# Replacements in an antibody Fv modelled against a KH type-2 domain-containing protein

The target is a KH type-2 domain-containing protein from Pentapetalae.

Target sequence: MHKEAVKRPWDEDPFTLTEEVMKNISLEVVREKLLDHVHQEIPYNIEHRLVDWKELRDSSLRIEQHFITPKMSQRKILVGKKGSKIGRIGLEANEELRSIFKRNVHLILMVRLKS

Starting Fv, with heavy (H:) and light (L:) chains each numbered sequentially: VH: EVQLVQSGAEVKKPGASVKVSCKASGYTSTIRLMYWVRQAPGQGLEWIGEILTKLGLTNFNEKFKSRATLTVDTSTSTAYLELSSLRSEDTAVYYCARKSSLAYWGQGTLVTVSS VL: DIQMTQSPSSLSASVGDRVTITCKASQNIQNWLAWFQQKPGKAPKGLIYSASLLQSGVPSRFSGSGSGTDFTLTISSLQPEDFATYYCQQASSYPRTFGQGTKVEIK

The predicted pose of the binder on its target:
């Protein structure tokens, strides 16, 4: 069975962050990359959730986040042609999170239509 | 897109301090990793340190740790590098850079230290 | 500190040439390596991150490869705007360190 790697307390290293702080940072970074790539019609009213957070055996992080859009037109804007926009958002957010957390990150972004 | 605009060139005497500003467009609530880097005339790049904005967490090149201070004013989206006890070898162009997949840099601030 | 050694220090090339620049780290840095381009009087500009991933807006003629200690930046068909100095930078350990630079000049 997978067991969590031992975490360093955040106060022993300037960049040792608690899991709760890391989760918040992950949402903020993804939102910034969204804003960098998708303009005025989306970001302010879009639902954005952290849906999975797992530390893997090699100390990398698997992070899954969803954007929930009220309209299909908004989903299409976020996804982009053949997923290119959401993919670019994910790649850029992943690198920034990797730099902040000082470990590999496997960020998964999905765009869902509100039911 | 993020733009980083730095304060103007400065001329200082040995022993003085300098404070270089770096204003980020659009940043008020987003956490990001900001580098400070310098380049002496005709030389390569030297990393001074970094700050995780909003949280104020820093790491420094040990060479500068006793003389350098990094801060951020979140209300104005402005990062600052203060370097004290200046010497002639501190003459350089000082850059701020956003550490992210975009790797965006300020235009640079020339600091000249001469008697 | 991790020393980053670039080769060559400079090179001369013609438009259309394939250009290869190498960067060697003094210890394993996995893929924690970035490439930057700098033109005279200008700030550096990011090209490649995580050793092989292309920055947004960077032409596809630029590519990066390698992991561990040996890394390569390739320009598949050199263009007039590519004459510049190129730097690698590691982010595996503190302090962050740059290579000494490789100047690409017109032949």
């Amino acid at each position: 069975m997978h067991k969590e790697a031992v975490k360093r307390p955040w106060d022993e290293d300037p960049f040792t962050l608690t899991e709760e702080v890391m989760k918040n940072i992950s949402l903020e970074v993804v939102r910034e990359k969204l804003l960098d790539h998708v303009h005025q019609e989306i970001p302010y009213n879009i639902e954005h959730r952290l849906v999975d957070w797992k530390e893997l055996r090699d100390s990398s992080l698997r992070i899954e986040q969803h954007f929930i859009t009220p309209k299909m037109s908004q989903r299409k804007i976020l996804v982009g042609k053949k997923g290119s926009k959401i993919g670019r958002i994910g790649l850029e957010a992943n690198e920034e999170l990797r730099s902040i957390f000082k470990r590999n990150v496997h960020l998964i972004l999905m765009v869902r239509l509100k039911s | 897109e993020v733009q980083l605009v730095q304060s103007g060139a400065e001329v200082k005497k040995p022993g003085a301090s300098v404070k270089v500003s770096c204003k980020a467009s659009g940043y008020t609530s987003t956490i990001r990793l900001m580098y400070w880097v310098r380049q002496a005339p005709g030389q390569g790049l030297e990393w001074i340190g970094e700050i995780l904005t909003k949280l104020g967490l820093t790491n420094f090149n040990e060479k500068f740790k006793s003389r350098a201070t990094l801060t951020v004013d979140t209300s104005t989206s402005t990062a600052y590098l203060e370097l004290s006890s200046l010497r002639s070898e501190d003459t350089a162009v000082y850059y701020c850079a956003r550490k992210s997949s975009l790797a965006y840099w300020g235009q640079g601030t020339l600091v000249t230290v001469s008697s | 500190d991790i020393q980053m050694t670039q080769s060559p220090s400079s090179l001369s090339a013609s438009v259309g040439d394939r250009v290869t620049i190498t960067c060697k780290a003094s210890q394993n840095i996995q893929n924690w390596l970035a490439w930057f381009q700098q033109k005279p009087g200008k700030a550096p500009k990011g090209l490649i991150y995580s050793a092989s991933l292309l920055q947004s807006g960077v032409p596809s003629r630029f590519s990066g490869s390698g992991s561990g200690t040996d890394f390569t930046l390739t320009i598949s068909s050199l263009q007039p705007e590519d004459f510049a100095t190129y730097y690698c930078q590691q982010a595996s350990s503190y302090p962050r360190t740059f290579g000494q630079g490789t100047k690409v000049e017109i032949k």

None of these binders has been made or assayed; all structures and binding effects are computed predictions.

1. With H:p.Thr30Glu, H:p.Leu33Phe and H:p.Arg98His, the predicted hold on the target loosens greatly. In the parent (the best design so far, here the starting Fv), H:Thr30 of CDR-H1 rests against target Glu32, H:Leu33 lies against target Phe15 and Ser99, and H:Arg98 of CDR-H3 forms salt bridges with target Glu32 and Glu96. The mutant has no reliable pose. Adding an acid and removing a positive charge may both be costly beside these glutamates, but the three effects cannot be separated. Like any mutant that falls short of its parent, this one is discarded.

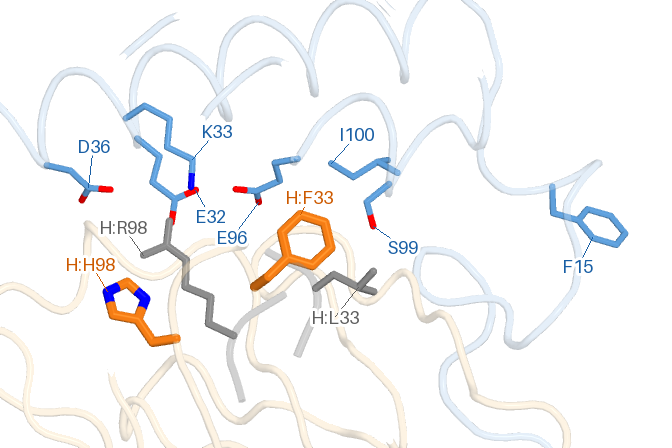
H:p.Leu33Phe and H:p.Arg98His near target Phe15, Glu32, Glu96 and Ser99, with old side chains in gray, new ones in orange and target residues in blue. Only one of the repeated predictions is pictured each time, with dashes for its possible hydrogen bonds; the text counts only contacts that most of the models share.

2. If the parent is edited by L:p.Trp32Tyr, it is predicted to bind less strongly. The tryptophan, in CDR-L1, lies against target Arg98, Lys102 and Arg103. A broad indole suits such long, basic side chains, and the smaller tyrosine ring probably covers them less well, although its placement is uncertain.

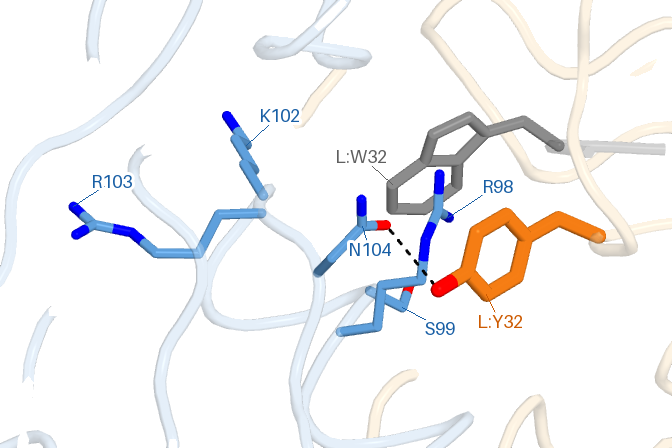
L:p.Trp32Tyr beside target Arg98, Lys102 and Arg103.

3. For H:p.Thr30Asn, H:p.Asn59Met and L:p.Leu54Phe, the model expects binding to fall sharply. In the parent, H:Thr30 meets target Glu32, H:Asn59 of CDR-H2 grazes target Pro14, and L:Leu54 of CDR-L2 makes a backbone hydrogen bond to target Arg88. These sites are widely separated and the mutant cannot be placed with confidence, so the contacts do not reveal the cause.

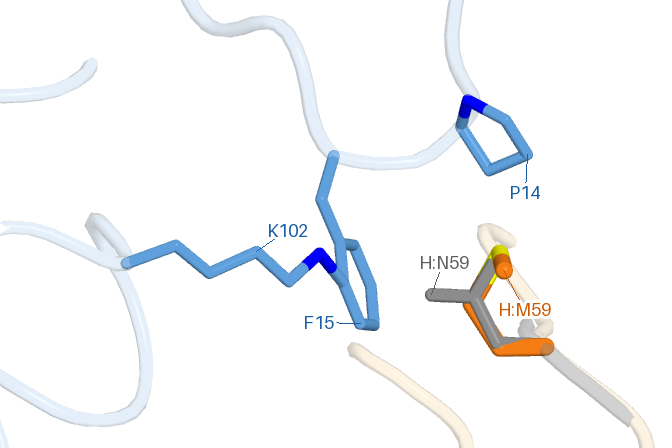
H:p.Asn59Met, overlaid on the parent's pose, near target Pro14, Phe15 and Lys102.

4. The next mutant carries H:p.Ser100Arg, and the predicted call is greatly reduced binding. The serine, in CDR-H3, sits against target Glu96. Arginine might seem a natural partner for that acid, yet no dependable pose emerges. A likely reading is that a site fitted by serine lacks room for so long a side chain, whatever its charge.

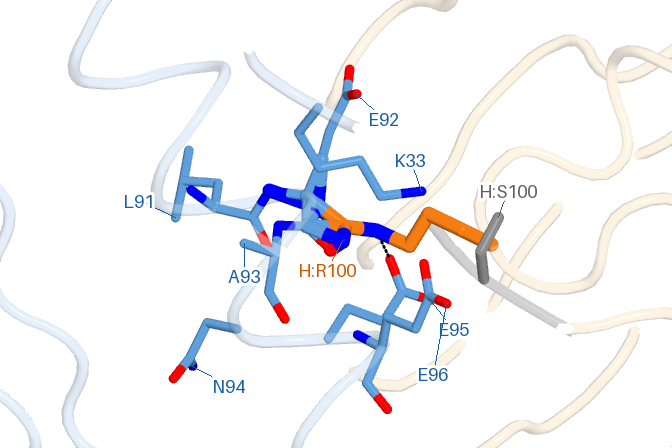
H:p.Ser100Arg among target Lys33, Glu92, Glu95 and Glu96.

5. H:p.Leu33Phe on its own is expected to lower affinity substantially. Leucine fits against Phe15, in a target loop, and Ser99, in a target helix. Phenylalanine is also hydrophobic, but its rigid ring may be too bulky here, and the pose is unresolved. This replacement could suffice to explain mutant 1, without clearing the other two made there.

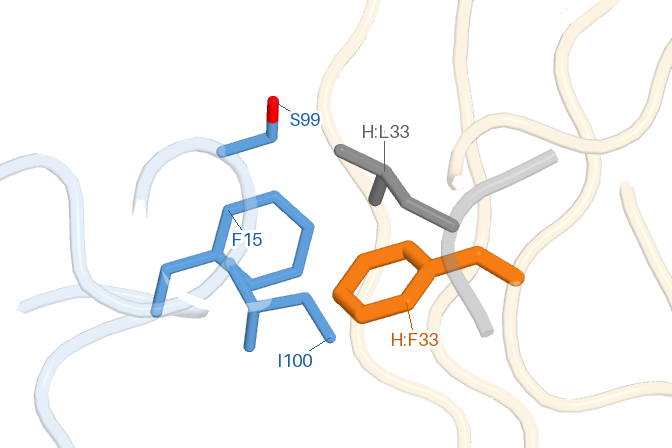
H:p.Leu33Phe, overlaid on the parent's pose, with target Phe15, Ser99 and Ile100.

6. With H:p.Leu33Val, the modelled hold loosens, though less severely than with phenylalanine. Valine is shorter and branches closer to the backbone, so it may fail to reach target Phe15 and Ser99; no trustworthy pose confirms this. Losses with both a larger and a smaller side chain suggest that the site selects for leucine's shape.

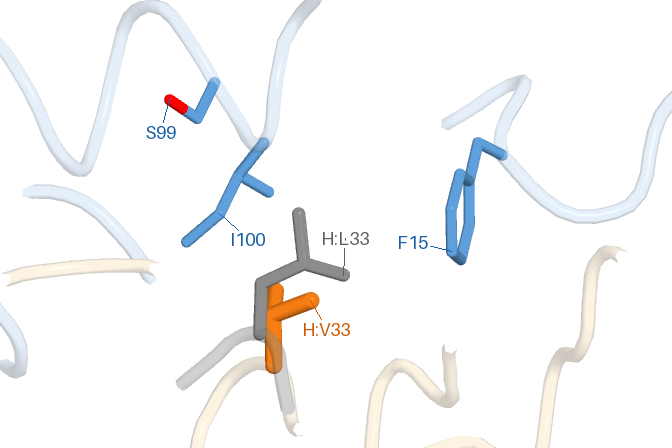
H:p.Leu33Val, overlaid on the parent's pose, with target Phe15, Ser99 and Ile100.

7. If the parent receives L:p.Tyr49Arg, it is predicted to bind far less strongly. This framework tyrosine leans on target Glu95. Arginine could in principle pair with the glutamate, but the mutant settles into no convincing pose. The flat ring apparently supplies packing that a flexible, charged chain cannot replace.

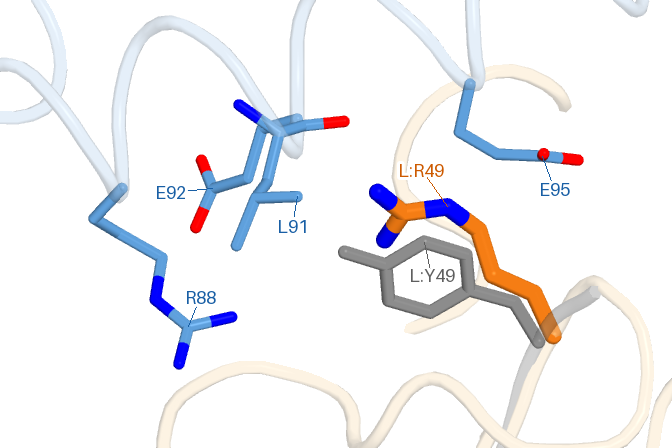
L:p.Tyr49Arg, overlaid on the parent's pose, near target Arg88, Leu91, Glu92 and Glu95.

8. For H:p.Leu52Lys, the model expects a steep fall in binding. The leucine, in CDR-H2, nestles against target Phe15 and Ile100. The new contacts are uncertain, but lysine would bring a charge into this hydrophobic patch, where shedding its surrounding water is probably costly.

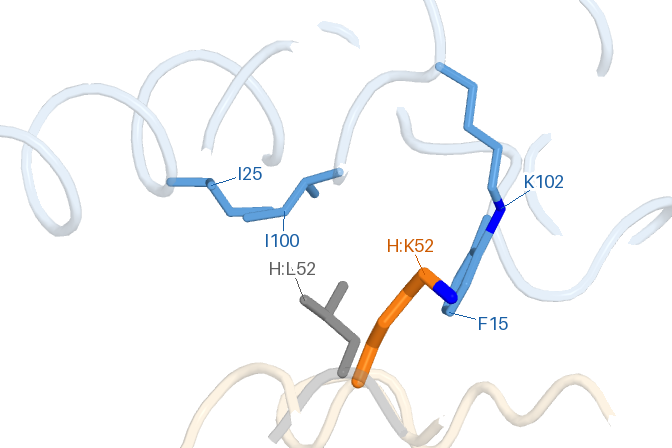
H:p.Leu52Lys, overlaid on the parent's pose, with target Phe15, Ile25, Ile100 and Lys102.

9. Combining H:p.Leu57Gln, H:p.Ser100Asp and L:p.Trp32Phe gives a prediction of reduced binding, with no reliable pose. Each has a plausible cost. Glutamine makes the CDR-H2 contact with target Phe15 more polar, aspartate brings an acid toward target Glu96, and phenylalanine offers less ring surface to target Arg98, Lys102 and Arg103. Their shares are unknown.

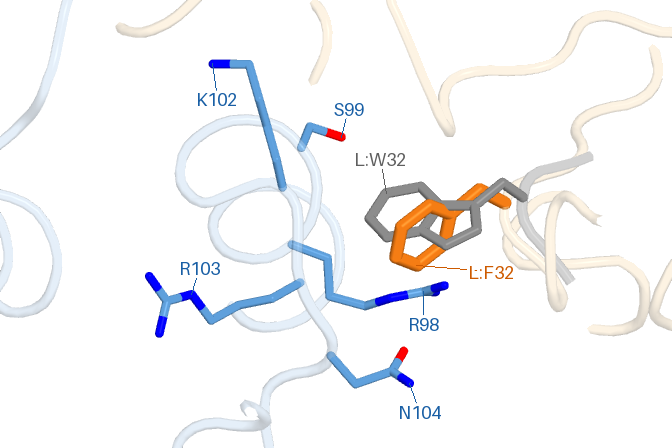
L:p.Trp32Phe beside target Arg98, Lys102 and Arg103.

10. H:p.Arg98Asn is expected to lower affinity greatly. The arginine bridges target Glu32 and Glu96, although it also lies near the like charge of target Lys33. Short, neutral asparagine can form neither salt bridge, and the mutant's pose is uncertain. The attraction to the acids seems to outweigh any repulsion from the lysine.

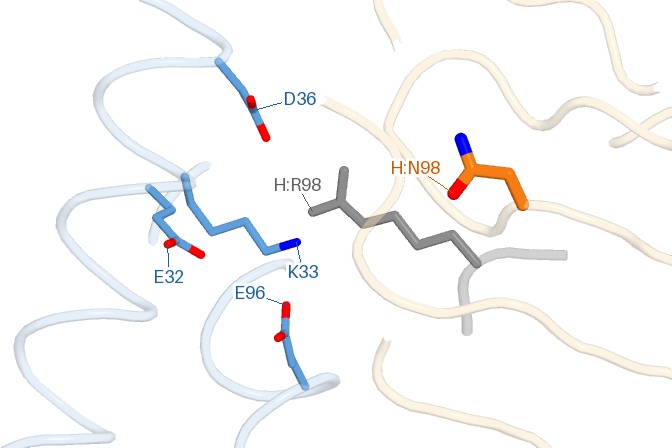
H:p.Arg98Asn near target Glu32, Lys33, Asp36 and Glu96.

11. With H:p.Ser29Arg, L:p.Leu53Tyr and L:p.Ala91Asn, the predicted hold tightens. In CDR-H1, H:Ser29 only brushes target Glu28, and the arginine finds no lasting partner. Neither old light-chain residue has a steady contact, whereas L:Tyr53 in CDR-L2 now lies against target Leu91, and L:Asn91 in CDR-L3 just reaches target Ser99. Covering a leucine with an aromatic ring is a plausible source of the gain, but no replacement is tested alone. All three are carried forward in the new parent.

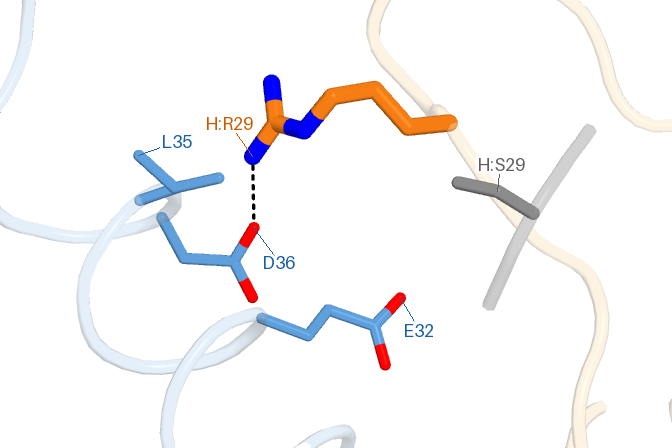
H:p.Ser29Arg, with the old binder overlaid on the new pose, near target Glu32, Leu35 and Asp36.

12. If this parent is edited by H:p.Leu55Val, it is predicted to bind less strongly. The CDR-H2 leucine lightly touches target Leu17, Val21 and Ile25; valine reaches only the first two. The pose shifts and L:Trp32 leaves target Lys102, while new contacts elsewhere, including a hydrogen bond from L:Asn91 to target Ser99, do not compensate. Even light hydrophobic contact may help to seat the binder.

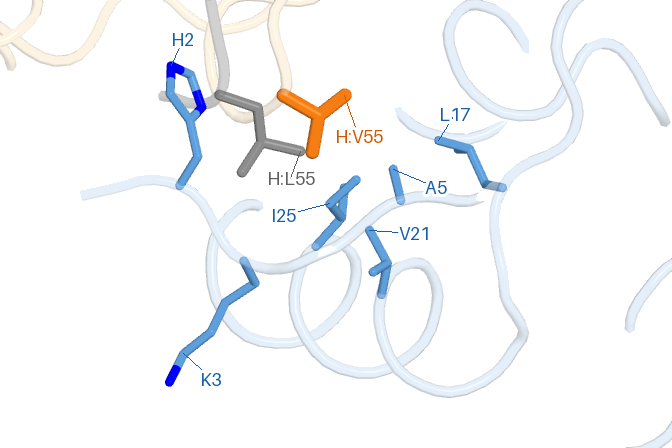
H:p.Leu55Val with target Leu17, Val21 and Ile25.

13. For H:p.Leu55Arg, H:p.Ser101Asp and L:p.Ser50Gln, the model expects binding to drop sharply, and it finds no dependable pose. Arginine would put a charge beside target Leu17, Val21 and Ile25. Aspartate would place an acid where CDR-H3 grazes target Glu95. Glutamine lengthens a CDR-L2 side chain that already hydrogen-bonds to target Arg98. Any of these could contribute.

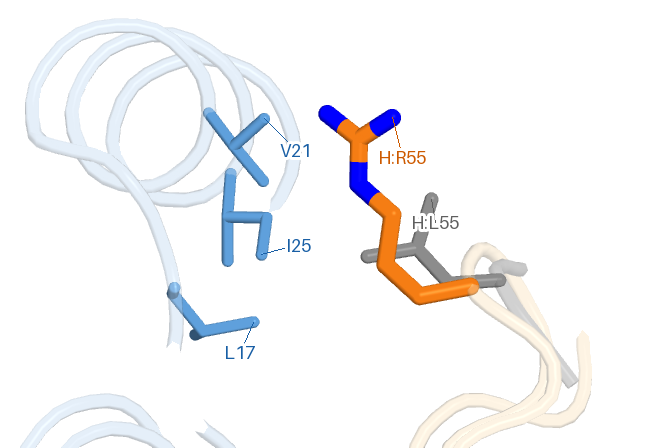
H:p.Leu55Arg, overlaid on the parent's pose, with target Leu17, Val21 and Ile25.

14. Taken together, H:p.Thr30Ile, H:p.Glu50Asp and L:p.Tyr49Thr are predicted to reduce binding greatly. Isoleucine lacks the hydroxyl with which H:Thr30 bonds to target Glu32 in this parent. In CDR-H2, H:Glu50 lies against target Phe15 and forms a salt bridge with target Lys102; the shorter aspartate keeps neither contact. L:Thr49 scarcely reaches target Glu95. The pose moves, pulling L:Trp32 off target Lys102 and Arg103, and a new hydrogen bond from H:Asn59 to that lysine does not offset the combined losses.

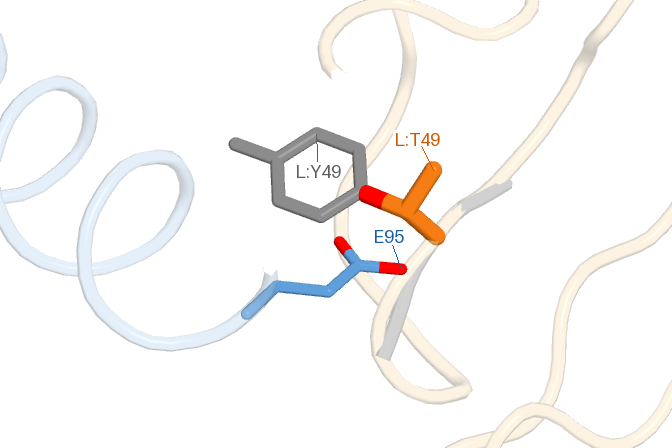
L:p.Tyr49Thr, with the old binder overlaid on the new pose, beside target Glu95.

15. The combination of H:p.Leu33Ile, H:p.Arg98Val and H:p.Ser101Tyr is expected to lower affinity. H:Ile33 meets target Ile100 in place of Phe15 and Ser99, and H:Val98 gives up the salt bridge to target Glu32. H:Tyr101 packs against target Glu95, which the serine only grazes. In the shifted pose, H:Lys99 pairs with target Asp36, but CDR-L1 loses contacts with target Arg98, Lys102 and Arg103. The result agrees with the earlier preferences for H:Leu33 and H:Arg98, and leaves the tyrosine's own effect open.

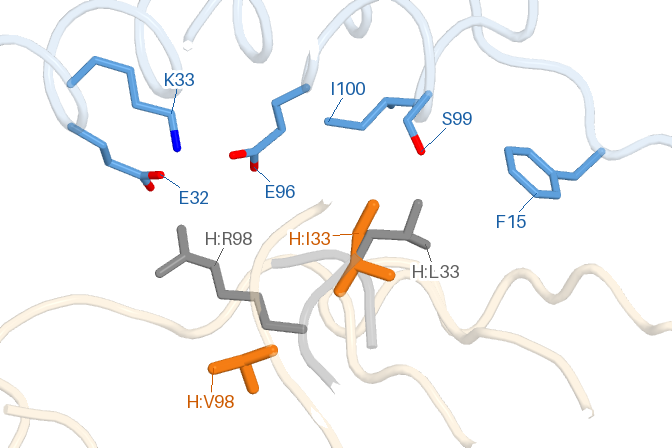
H:p.Leu33Ile and H:p.Arg98Val with target Phe15, Glu32, Glu96, Ser99 and Ile100.

16. With H:p.Glu50Asp, L:p.Tyr53Phe and L:p.Tyr94Phe, the modelled hold loosens. H:Asp50 again loses target Phe15 and Lys102, while L:Phe53 keeps the contact with target Leu91. In CDR-L3, L:Tyr94 rests on target Pro14 and Lys102 and hydrogen-bonds to the lysine; phenylalanine merely brushes target Pro9. As the pose shifts, L:Trp32 trades target Lys102 and Arg103 for Glu95. Losing several contacts around Lys102 may explain the result, though no single replacement can be blamed.

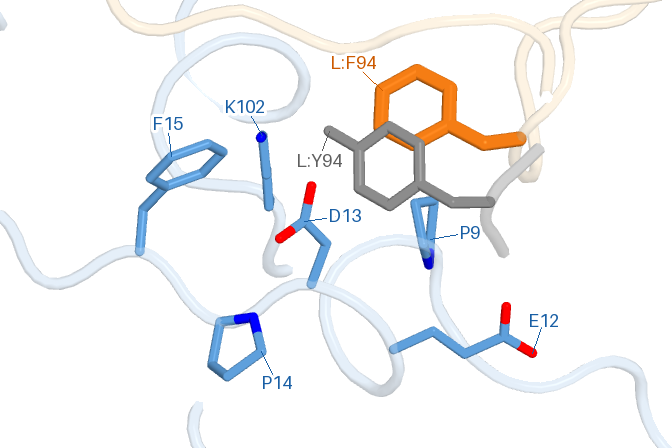
L:p.Tyr94Phe near target Pro9, Pro14, Phe15 and Lys102.

17. If L:p.Trp32Tyr is made in the present parent, the binder is again predicted to bind less strongly. This time the new contacts can be read. In a shifted pose, tyrosine stays against target Arg98 and gains a hydrogen bond to target Asn104, but lets go of target Lys102 and Arg103. The breadth of the indole appears to be worth more than the added bond.

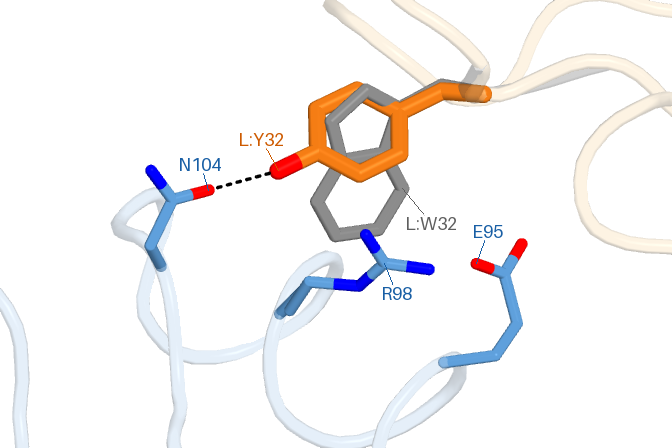
L:p.Trp32Tyr, with the old binder overlaid on the new pose, near target Glu95, Arg98 and Asn104.

18. For L:p.Tyr94Leu, the model expects binding to rise. Leucine gives up the hydrogen bond to target Lys102 but still packs against that residue and target Pro14. Meanwhile, L:Gln30 and L:Trp32 both gain hydrogen bonds to target Asn104, and the tryptophan also packs against it. The compact leucine may let the light chain settle better against this loop. Its success also suggests that the missing hydroxyl alone does not explain mutant 16. The replacement is kept.

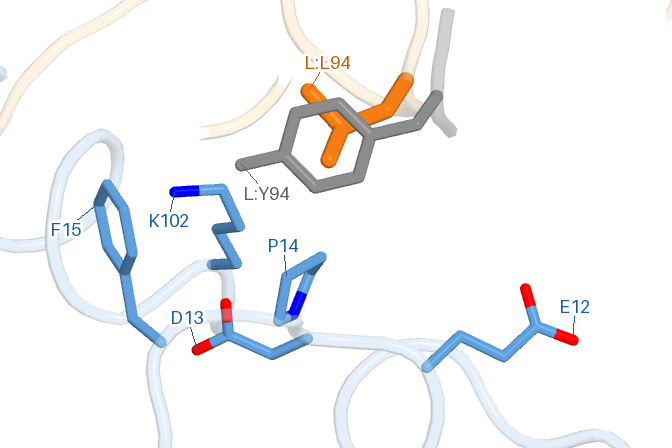
L:p.Tyr94Leu near target Pro14, Phe15 and Lys102.

Mutant 18 is the best design overall, carrying H:p.Ser29Arg, L:p.Leu53Tyr, L:p.Ala91Asn and L:p.Tyr94Leu. It is predicted to bind much more strongly than the starting Fv, and its modelled interface is moderately confident.

Final sequence: VH: EVQLVQSGAEVKKPGASVKVSCKASGYTRTIRLMYWVRQAPGQGLEWIGEILTKLGLTNFNEKFKSRATLTVDTSTSTAYLELSSLRSEDTAVYYCARKSSLAYWGQGTLVTVSS VL: DIQMTQSPSSLSASVGDRVTITCKASQNIQNWLAWFQQKPGKAPKGLIYSASYLQSGVPSRFSGSGSGTDFTLTISSLQPEDFATYYCQQNSSLPRTFGQGTKVEIK

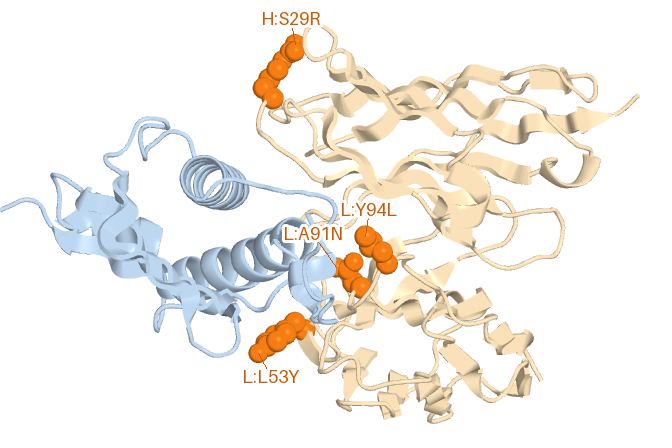
The whole final complex, with the target in pale blue, the binder in pale orange and side chains that differ from the start as orange spheres.

Against this target, the predictions favor well-fitted aliphatic side chains on the hydrophobic patch around target Phe15 and Ile100. H:Leu33 and H:Leu52 carry this contact, with H:Leu57 alongside and H:Leu55 toward target Ile25. At the acidic helical surface, they favor the long, positive H:Arg98 paired with target Glu32, a small serine at H:100 and the ring of L:Tyr49 against target Glu95. The basic stretch from target Arg98 to Asn104 is best served by the broad L:Trp32, with L:Leu94 against target Pro14 and Lys102. Full-length H:Glu50, L:Tyr53 on target Leu91 and L:Asn91 at target Ser99 also appear useful, although their evidence comes only from combined replacements.

The predictions argue against resizing H:Leu33, shortening H:Leu55, charging the hydrophobic patch, removing H:Arg98 or shrinking L:Trp32. They also disfavor swapping a close-packed residue for arginine simply because a target glutamate lies nearby. The favored designs preserve the existing fit and add contacts around it.